# A nanobody against a STAS/SEC14 domain protein

A methionine sits on a helix of our target, offering its flexible, greasy side chain near a tyrosine and an aspartate. The target is a STAS/SEC14 domain-containing protein from Candidatus Zambryskibacteria, possibly just one domain of it.

Target sequence: MTEGETDLRVNVGADDVVNVTIGGDLIMENLSQFTEWTENLKKTIKETFLKKNKKVLVLADISGLRKYDSEVMVQLATTMRENEPYVFRNATYGGSQYVKMAEDVVAALSGRNNLKSFKTREEALNWLTEESS

Starting nanobody: QVQLVESGGGLVRTGGSLRLSCAASGSVANILLVKWYRQAPGLQREWIATILRNDRAAYASSVEGRFTGSRENEETVYLYLNNLEPEDTAVYYCEVLIYSTARVYWGQGTQVTVSS

A model of the two together, with the target as the first chain:
């Protein structure tokens, strides 16, 4: 991944888990792109909720995230607050120590207690799909 | 209303040290994150440090090992500048993310001048 490049993806798997990729450099210079992407993410989550009439599970790959500006963290926290009615759990995986600093900020600003980070995709998915969930 | 005050700049000789402070004031000001930047005349603004509420910090390679961020309390963060060189001469800015407002604020800057 080249410097300044973003990697922002969302897709719904056959298991109805919303798979999210947040990677690259998330900086003020591409905040409008990121904001537009979060609108698409919100739409996808809401549509998945309505299709199943069940709060959705979100699995986010942050292994490729390198840089993040404060305004990006604020936008993500806002998105998570607005998604609250539709999301049961959020799990992230693969983040570096520096990237996990962003998660702490996002969790604090969003007020969510259903966001956890894991080292691996398998651990994240196992937590998302626990029977008590 | 949140007000942001940077201080601690000044004139120092090569090899000297300074302590910059970034203080947020207001009835419920809580710094969740502070970023330090600097800008020398004619150059682009450079990120140099990020310090979180929970003691986590990250530094640009240009200052790592010489600059150290620390937290005084919920409203004040310090940046210790050690082993200063003339190339560190710049206006230093703090940018803070305040938990209670969920907003980003910038200070007006504090001048650091390092002489030979």
């Amino acid at each position: 991944m080249t410097e300044g490049e973003t990697d922002l993806r969302v897709n719904v798997g056959a298991d109805d888990v919303v798979n999210v990729t947040i990677g690259g450099d998330l900086i003020m210079e591409n905040l409008s792109q990121f904001t537009e992407w979060t609108e698409n993410l919100k739409k996808t989550i809401k549509e998945t909720f309505l299709k199943k009439n069940k709060k959705v599970l979100v699995l986010a790959d942050i292994s490729g995230l390198r840089k993040y500006d404060s305004e990006v963290m604020v936008q993500l926290a806002t998105t998570m607050r607005e998604n609250e009615p539709y999301v049961f759990r959020n799990a992230t995986y693969g983040g570096s120590q520096y990237v996990k600093m962003a998660e702490d900020v996002v969790a604090a600003l969003s007020g969510r207690n259903n966001l956890k980070s894991f080292k691996t995709r398998e651990e994240a998915l196992n937590w998302l799909t626990e029977e008590s969930s | 209303q949140v007000q942001l005050v940077e201080s601690g700049g000044g004139l120092v000789r090569t090899g000297g040290s300074l302590r910059l402070s970034c203080a947020a004031s207001g009835s419920v000001a809580n710094i969740l994150l502070v970023k330090w930047y600097r800008q020398a005349p004619g150059l682009q603004r450079e990120w140099i440090a990020t310090i979180l509420r929970n003691d986590r910090a990250a530094y640009a390679s240009s200052v790592e090992g010489r600059f150290t961020g620390s937290r005084e309390n919920e409203e004040t963060v310090y940046l210790y500048l050690n082993n200063l060189e003339p190339e560190d001469t710049a206006v230093y800015y703090c940018e803070v993310l305040i938990y209670s407002t969920a907003r980003v604020y910038w200070g007006q800057g504090t001048q650091v001048t390092v002489s030979s």

That methionine is Met101, numbering sequentially along each chain without an antibody scheme. The site includes its neighbours from Tyr98 to Leu109 and a second stretch from Tyr68 to Val74.

Every structure here is predicted, and every effect comes from comparing modelled interfaces, not from measurement. Each mutant changes the nanobody and is judged against the parent sequence, the best design so far.

## Phenylalanine in place of Leu32

Leu32, in the binder's CDR1, rests against target Val105, Ala108 and Leu109. With phenylalanine, predicted binding is reduced. The model cannot place this mutant reliably, so we can only suspect that the ring fits the patch poorly.

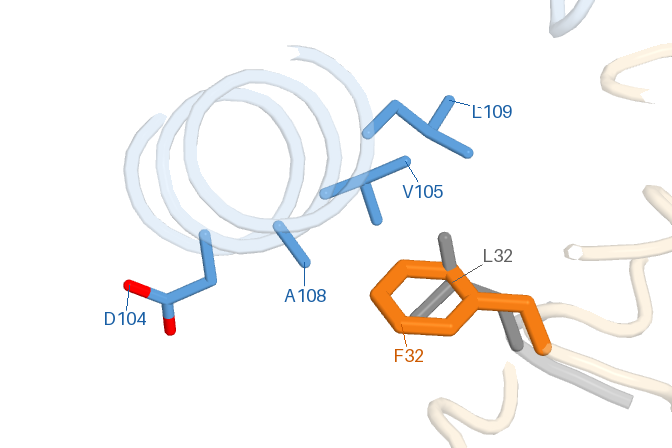
Phenylalanine (orange) in place of Leu32 (gray), with target Asp104, Val105, Ala108 and Leu109 in blue. Throughout, dashed lines are the polar contacts of just the one model drawn; the description keeps to bonds found in a majority of the models.

## Lysine in place of Leu32, tyrosine in place of Leu52, glycine in place of Arg56

Leu32 covers that same patch, while in CDR2 Leu52 touches target Met101 and Arg56 forms a salt bridge with target Asp104. This mutant is far less likely to bind, by the model. No dependable pose emerges. Disturbing two hydrophobic contacts and a charge pair is plausibly too much, though we cannot divide the blame.

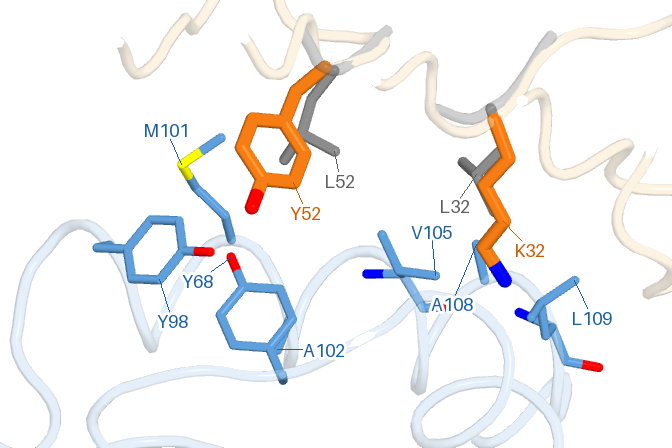
Lysine in place of Leu32 and tyrosine in place of Leu52, overlaid on the parent's pose near target Met101, Val105 and Leu109.

## Methionine in place of Leu33

Leu33 lies against target Met73 and Val105. Predicted binding is improved, and the change enters the parent sequence. Methionine keeps both contacts and adds target Ser70, probably because its longer, unbranched chain reaches further across the site.

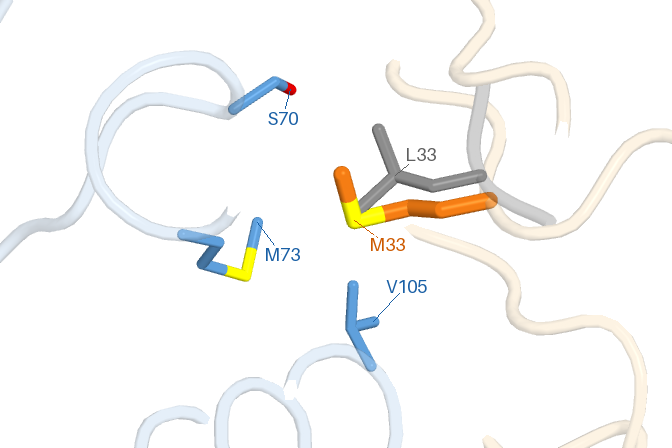
Methionine in place of Leu33, with target Ser70, Met73 and Val105.

## Aspartate in place of Asn30, threonine in place of Ala57, leucine in place of Tyr99

Asn30 has no consistent partner, Ala57 grazes target Gln97 and Met101, and Tyr99 in CDR3 brushes target Ala108 and Leu109. The combination is predicted to be helpful, and we carry all three forward.

Leu99 now settles against target Ala108 and Leu109. Asp30 and Thr57 make little or no contact, and binder Leu52 loses a contact with target Asp104. The new leucine packing is a tempting explanation, but this mutant does not isolate it.

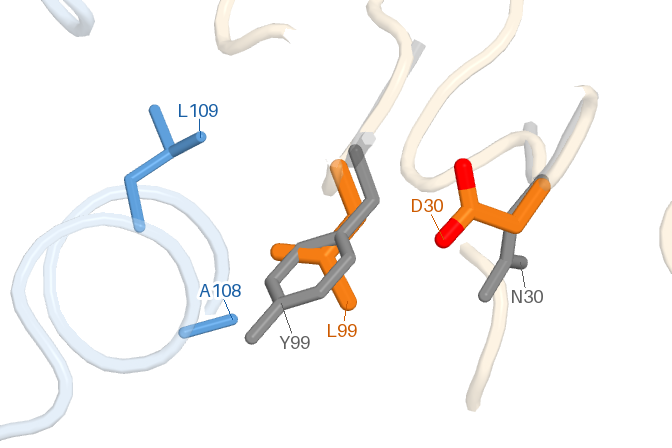
Leucine in place of Tyr99 and aspartate in place of Asn30, with target Ala108 and Leu109.

## Valine in place of Leu32, asparagine in place of Leu99, glycine in place of Ala102

Both leucines cover target Ala108 and Leu109, with Leu32 also reaching Val105. Binder Ala102 skims target Val74 and Leu109. Predicted binding is sharply reduced. The pose becomes uncertain, perhaps because so much hydrophobic surface disappears from one area.

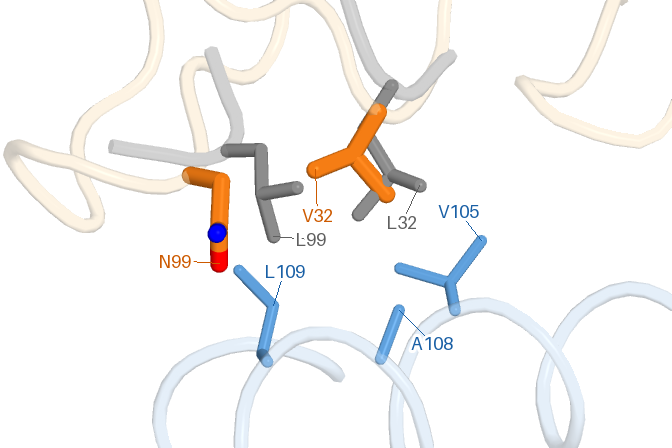
Valine in place of Leu32 and asparagine in place of Leu99, with target Val105, Ala108 and Leu109.

## Arginine in place of Leu99, isoleucine in place of Val104

Leu99 meets target Ala108 and Leu109, and binder Val104 meets target Ser70 and Glu71. Predicted binding is essentially unchanged, so the parent sequence stays. Arginine keeps only target Ala108, while isoleucine adds target Val74. A loss and a gain may cancel, or both may matter little.

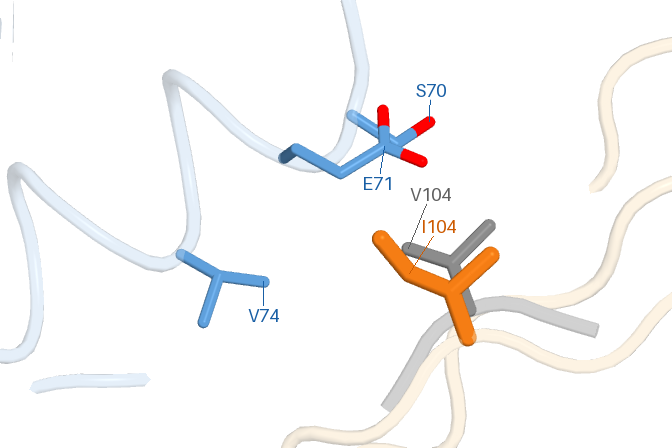
Isoleucine in place of Val104, with target Ser70, Glu71 and Val74.

## Isoleucine in place of Lys35, tyrosine in place of Leu52

Lys35 donates a hydrogen bond to the backbone of target Tyr68, and Leu52 now lies on target Met101 and Val105. The pair is predicted to be very harmful, and no trustworthy pose results. Isoleucine cannot make that bond and tyrosine may crowd the helix, so either could be responsible.

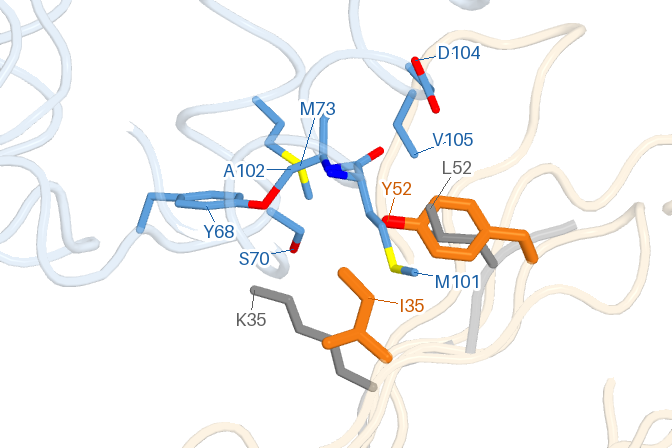
Tyrosine in place of Leu52 and isoleucine in place of Lys35, with target Tyr68, Met101 and Val105.

## Lysine in place of Leu52

Here only the leucine over target Met101 and Val105 changes. By the model, the mutant is much less likely to bind.

Lysine touches target Met101, hydrogen-bonds to its backbone and forms a salt bridge with Asp104. But the Val105 contact goes, and binder Arg56 loses both its Asp104 bridge and its Met101 packing. The new charge seems to displace an existing partner, so always ask what a new bond costs its neighbours.

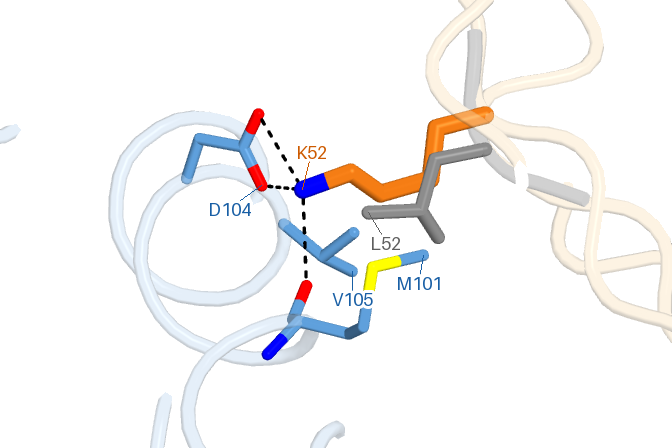
Lysine in place of Leu52, with target Met101, Asp104 and Val105.

## Leucine in place of Ile98

Binder Ile98 has no lasting contact with the target. The change is predicted to be harmless, but brings no gain and is not kept. Leucine only grazes target Leu109, presumably too lightly to matter.

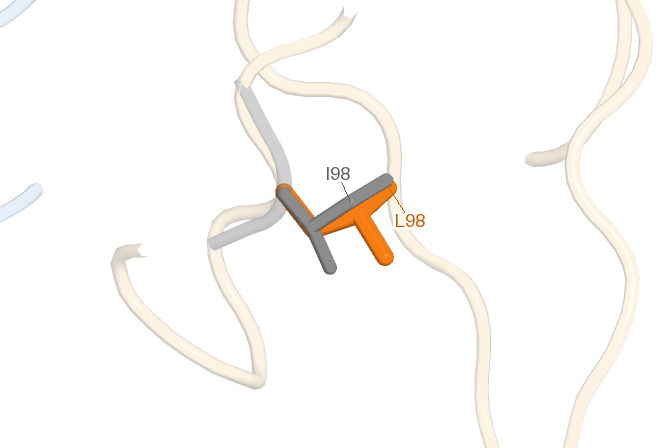
Leucine in place of Ile98, with no target residue near enough to draw.

## Tyrosine in place of Ala58, proline in place of Glu95

Ala58 touches target Met101, and Glu95 hydrogen-bonds to target Ser70. Predicted binding is about unchanged, and we keep the parent sequence.

Tyrosine adds packing against target Tyr98, which also gains hydrogen bonds from binder Lys35 and Thr50, while binder Tyr37 bonds to target Asp69. In exchange, proline gives up Ser70, binder Leu52 leaves target Val105, and binder Asn54 loses its bond to target Asp104. It looks like an even trade.

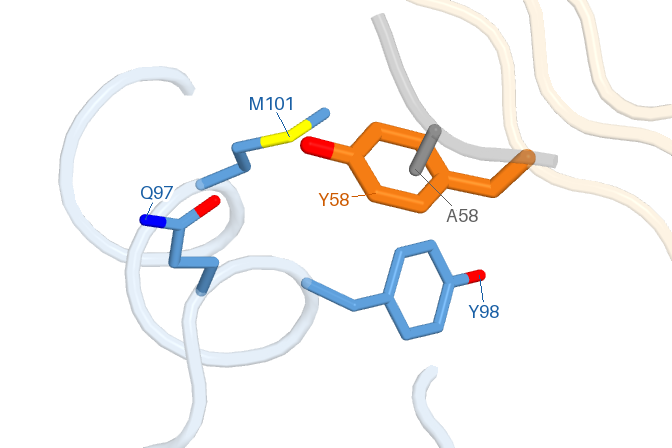
Tyrosine in place of Ala58, with target Gln97, Tyr98 and Met101.

## Glutamine in place of Leu52, aspartate in place of Asn54, asparagine in place of Leu99

Along the target helix, Leu52 covers Met101 and Val105, Asn54 bonds to Asp104, and Leu99 covers Ala108 and Leu109. These changes reduce predicted binding.

Glutamine keeps both partners and bonds to the backbone of target Met101, but Asp54 disengages, Asn99 makes only faint contact, and binder Thr50 leaves Met101. Repulsion between Asp54 and target Asp104 may contribute.

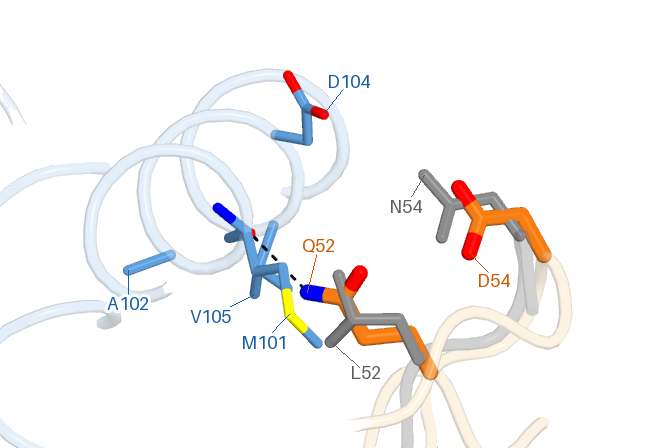
Glutamine in place of Leu52 and aspartate in place of Asn54, with target Met101, Asp104 and Val105.

## Phenylalanine in place of Leu52, leucine in place of Glu95, lysine in place of Leu99

We start from the same two leucines on the helix and Glu95's bond to target Ser70. The model finds this mutant less likely to bind.

Phenylalanine adds target Tyr98 and Ala102, yet binder Thr50 and Ala58 lose target Met101, and Asn54 loses target Asp104. Leu95 touches Ser70 without bonding, and Lys99 hardly reaches the helix. The ring may unsettle CDR2, though the other changes could matter as much.

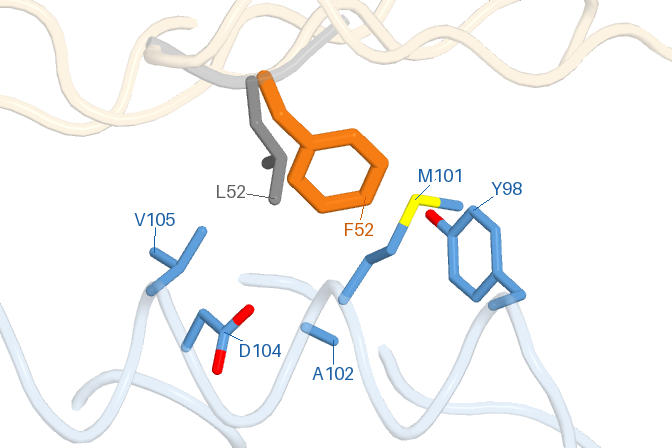
Phenylalanine in place of Leu52, with target Tyr98, Met101, Ala102 and Val105.

## Asparagine in place of Thr50, methionine in place of Glu95

Thr50 sits against target Met101, and Glu95 bonds to target Ser70. Predicted binding is greatly reduced. Asparagine keeps Met101 and bonds to target Tyr68, methionine merely touches Ser70, and binder Asn54 loses target Asp104. These modest shifts do not explain so large a drop.

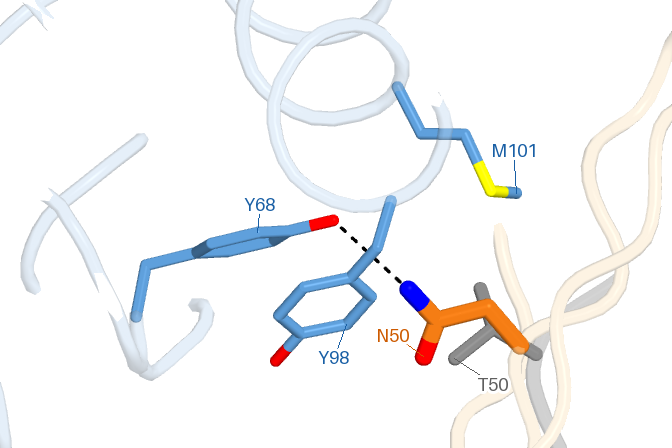
Asparagine in place of Thr50, with target Tyr68, Tyr98 and Met101.

## Histidine in place of Leu32

We return to the leucine on target Val105, Ala108 and Leu109. Histidine is predicted to be very harmful. It retains only Val105, although binder Leu97 picks up target Leu109. A flat, polar ring probably suits this aliphatic patch poorly.

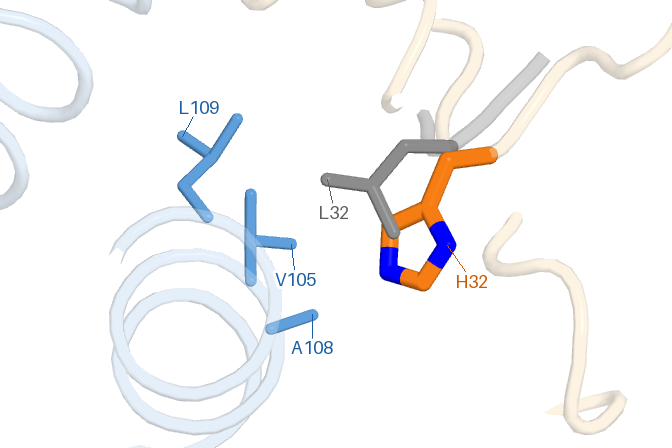
Histidine in place of Leu32, with target Val105, Ala108 and Leu109.

## Glutamine in place of Leu99

Leu99 shares target Ala108 and Leu109 with Leu32. Glutamine leaves predicted binding roughly unchanged and is not adopted. It hydrogen-bonds to the backbone of target Ala108, which may repay the lost packing.

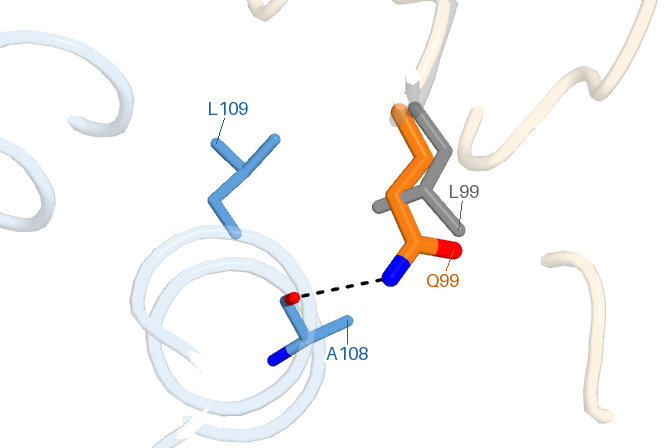
Glutamine in place of Leu99, with target Ala108 and Leu109.

## Leucine in place of Ala58

Ala58 presents its methyl group to target Met101. With leucine, the nanobody is less likely to bind, by the model. Leucine adds target Tyr98, but binder Leu52 loses target Val105 and Asn54 loses target Asp104. The tyrosine mutant shows the same losses, suggesting that bulk here shifts CDR2, this time without compensating hydrogen bonds.

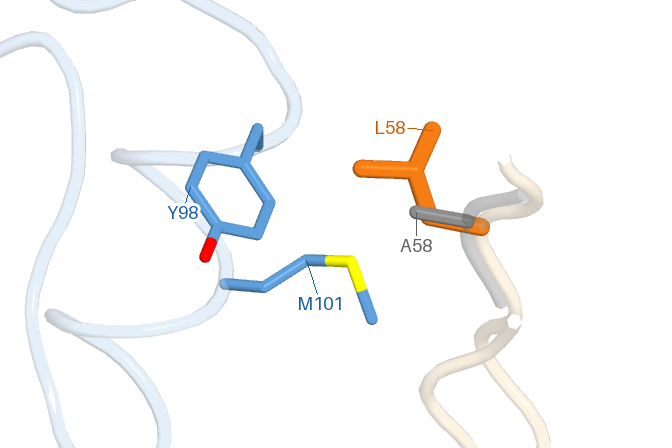
Leucine in place of Ala58, with target Tyr98 and Met101.

## Asparagine in place of Arg53, isoleucine in place of Val104

Arg53 has no regular target partner, and Val104 rests on target Ser70 and Glu71. Predicted binding is improved, and both changes are kept. Isoleucine again adds target Val74, while Asn53 makes no stable contact. The extra packing may help, but isoleucine brings no net gain alongside Arg99, so the credit belongs to the pair.

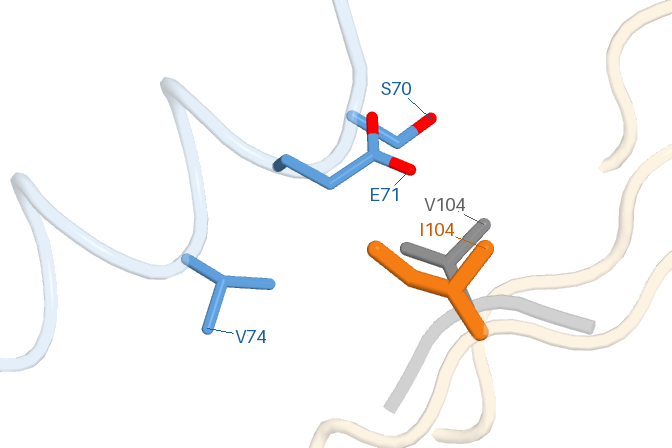
Isoleucine in place of Val104, with target Ser70, Glu71 and Val74.

## What this target wants

That mutant is the best design overall, carrying Asp30, Met33, Asn53, Thr57, Leu99 and Ile104. Its predicted binding is greatly improved over the start, and its interface is modelled with confidence.

Final sequence: QVQLVESGGGLVRTGGSLRLSCAASGSVADILMVKWYRQAPGLQREWIATILNNDRTAYASSVEGRFTGSRENEETVYLYLNNLEPEDTAVYYCEVLILSTARIYWGQGTQVTVSS

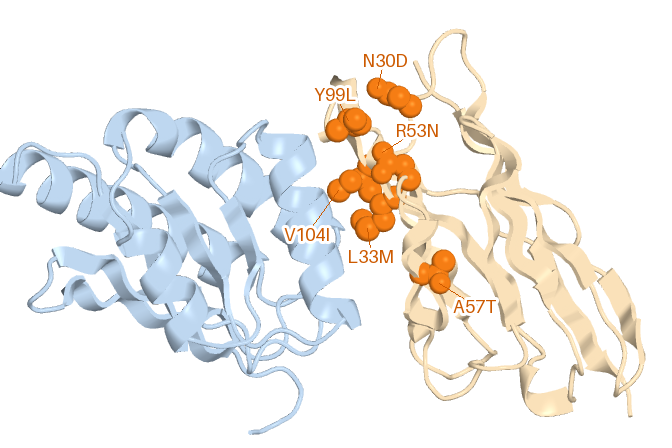
The final complex, with the target pale blue, the binder pale orange and side chains that differ from the start as orange spheres.

The predictions favor medium-sized aliphatic side chains along the target helix: binder Leu32 on Val105, Ala108 and Leu109, and binder Leu52 on Met101 and Val105. Every mutant replacing either fares worse, so avoid rings and charges there. Binder position 99 is more forgiving, accepting glutamine about as well as leucine.

Around target Met101, the model prefers compact Thr50 and Ala58 on the binder, with framework Trp47 against target Tyr98. Binder Asn54 and Arg56 give target Asp104 a hydrogen bond and a positive charge. Be wary of bulk or competing charges that displace them.

On the other stretch, the favored design has longer hydrophobic side chains: Met33 reaching target Ser70 and Met73, and Ile104 reaching target Val74. Binder Lys35 bonds to the backbone of target Tyr68. Binder Glu95 bonds to Ser70, but lies near the like charge of target Glu71 and is dispensable in one combination. Above all, the predictions favor added packing that leaves the main existing contacts in place.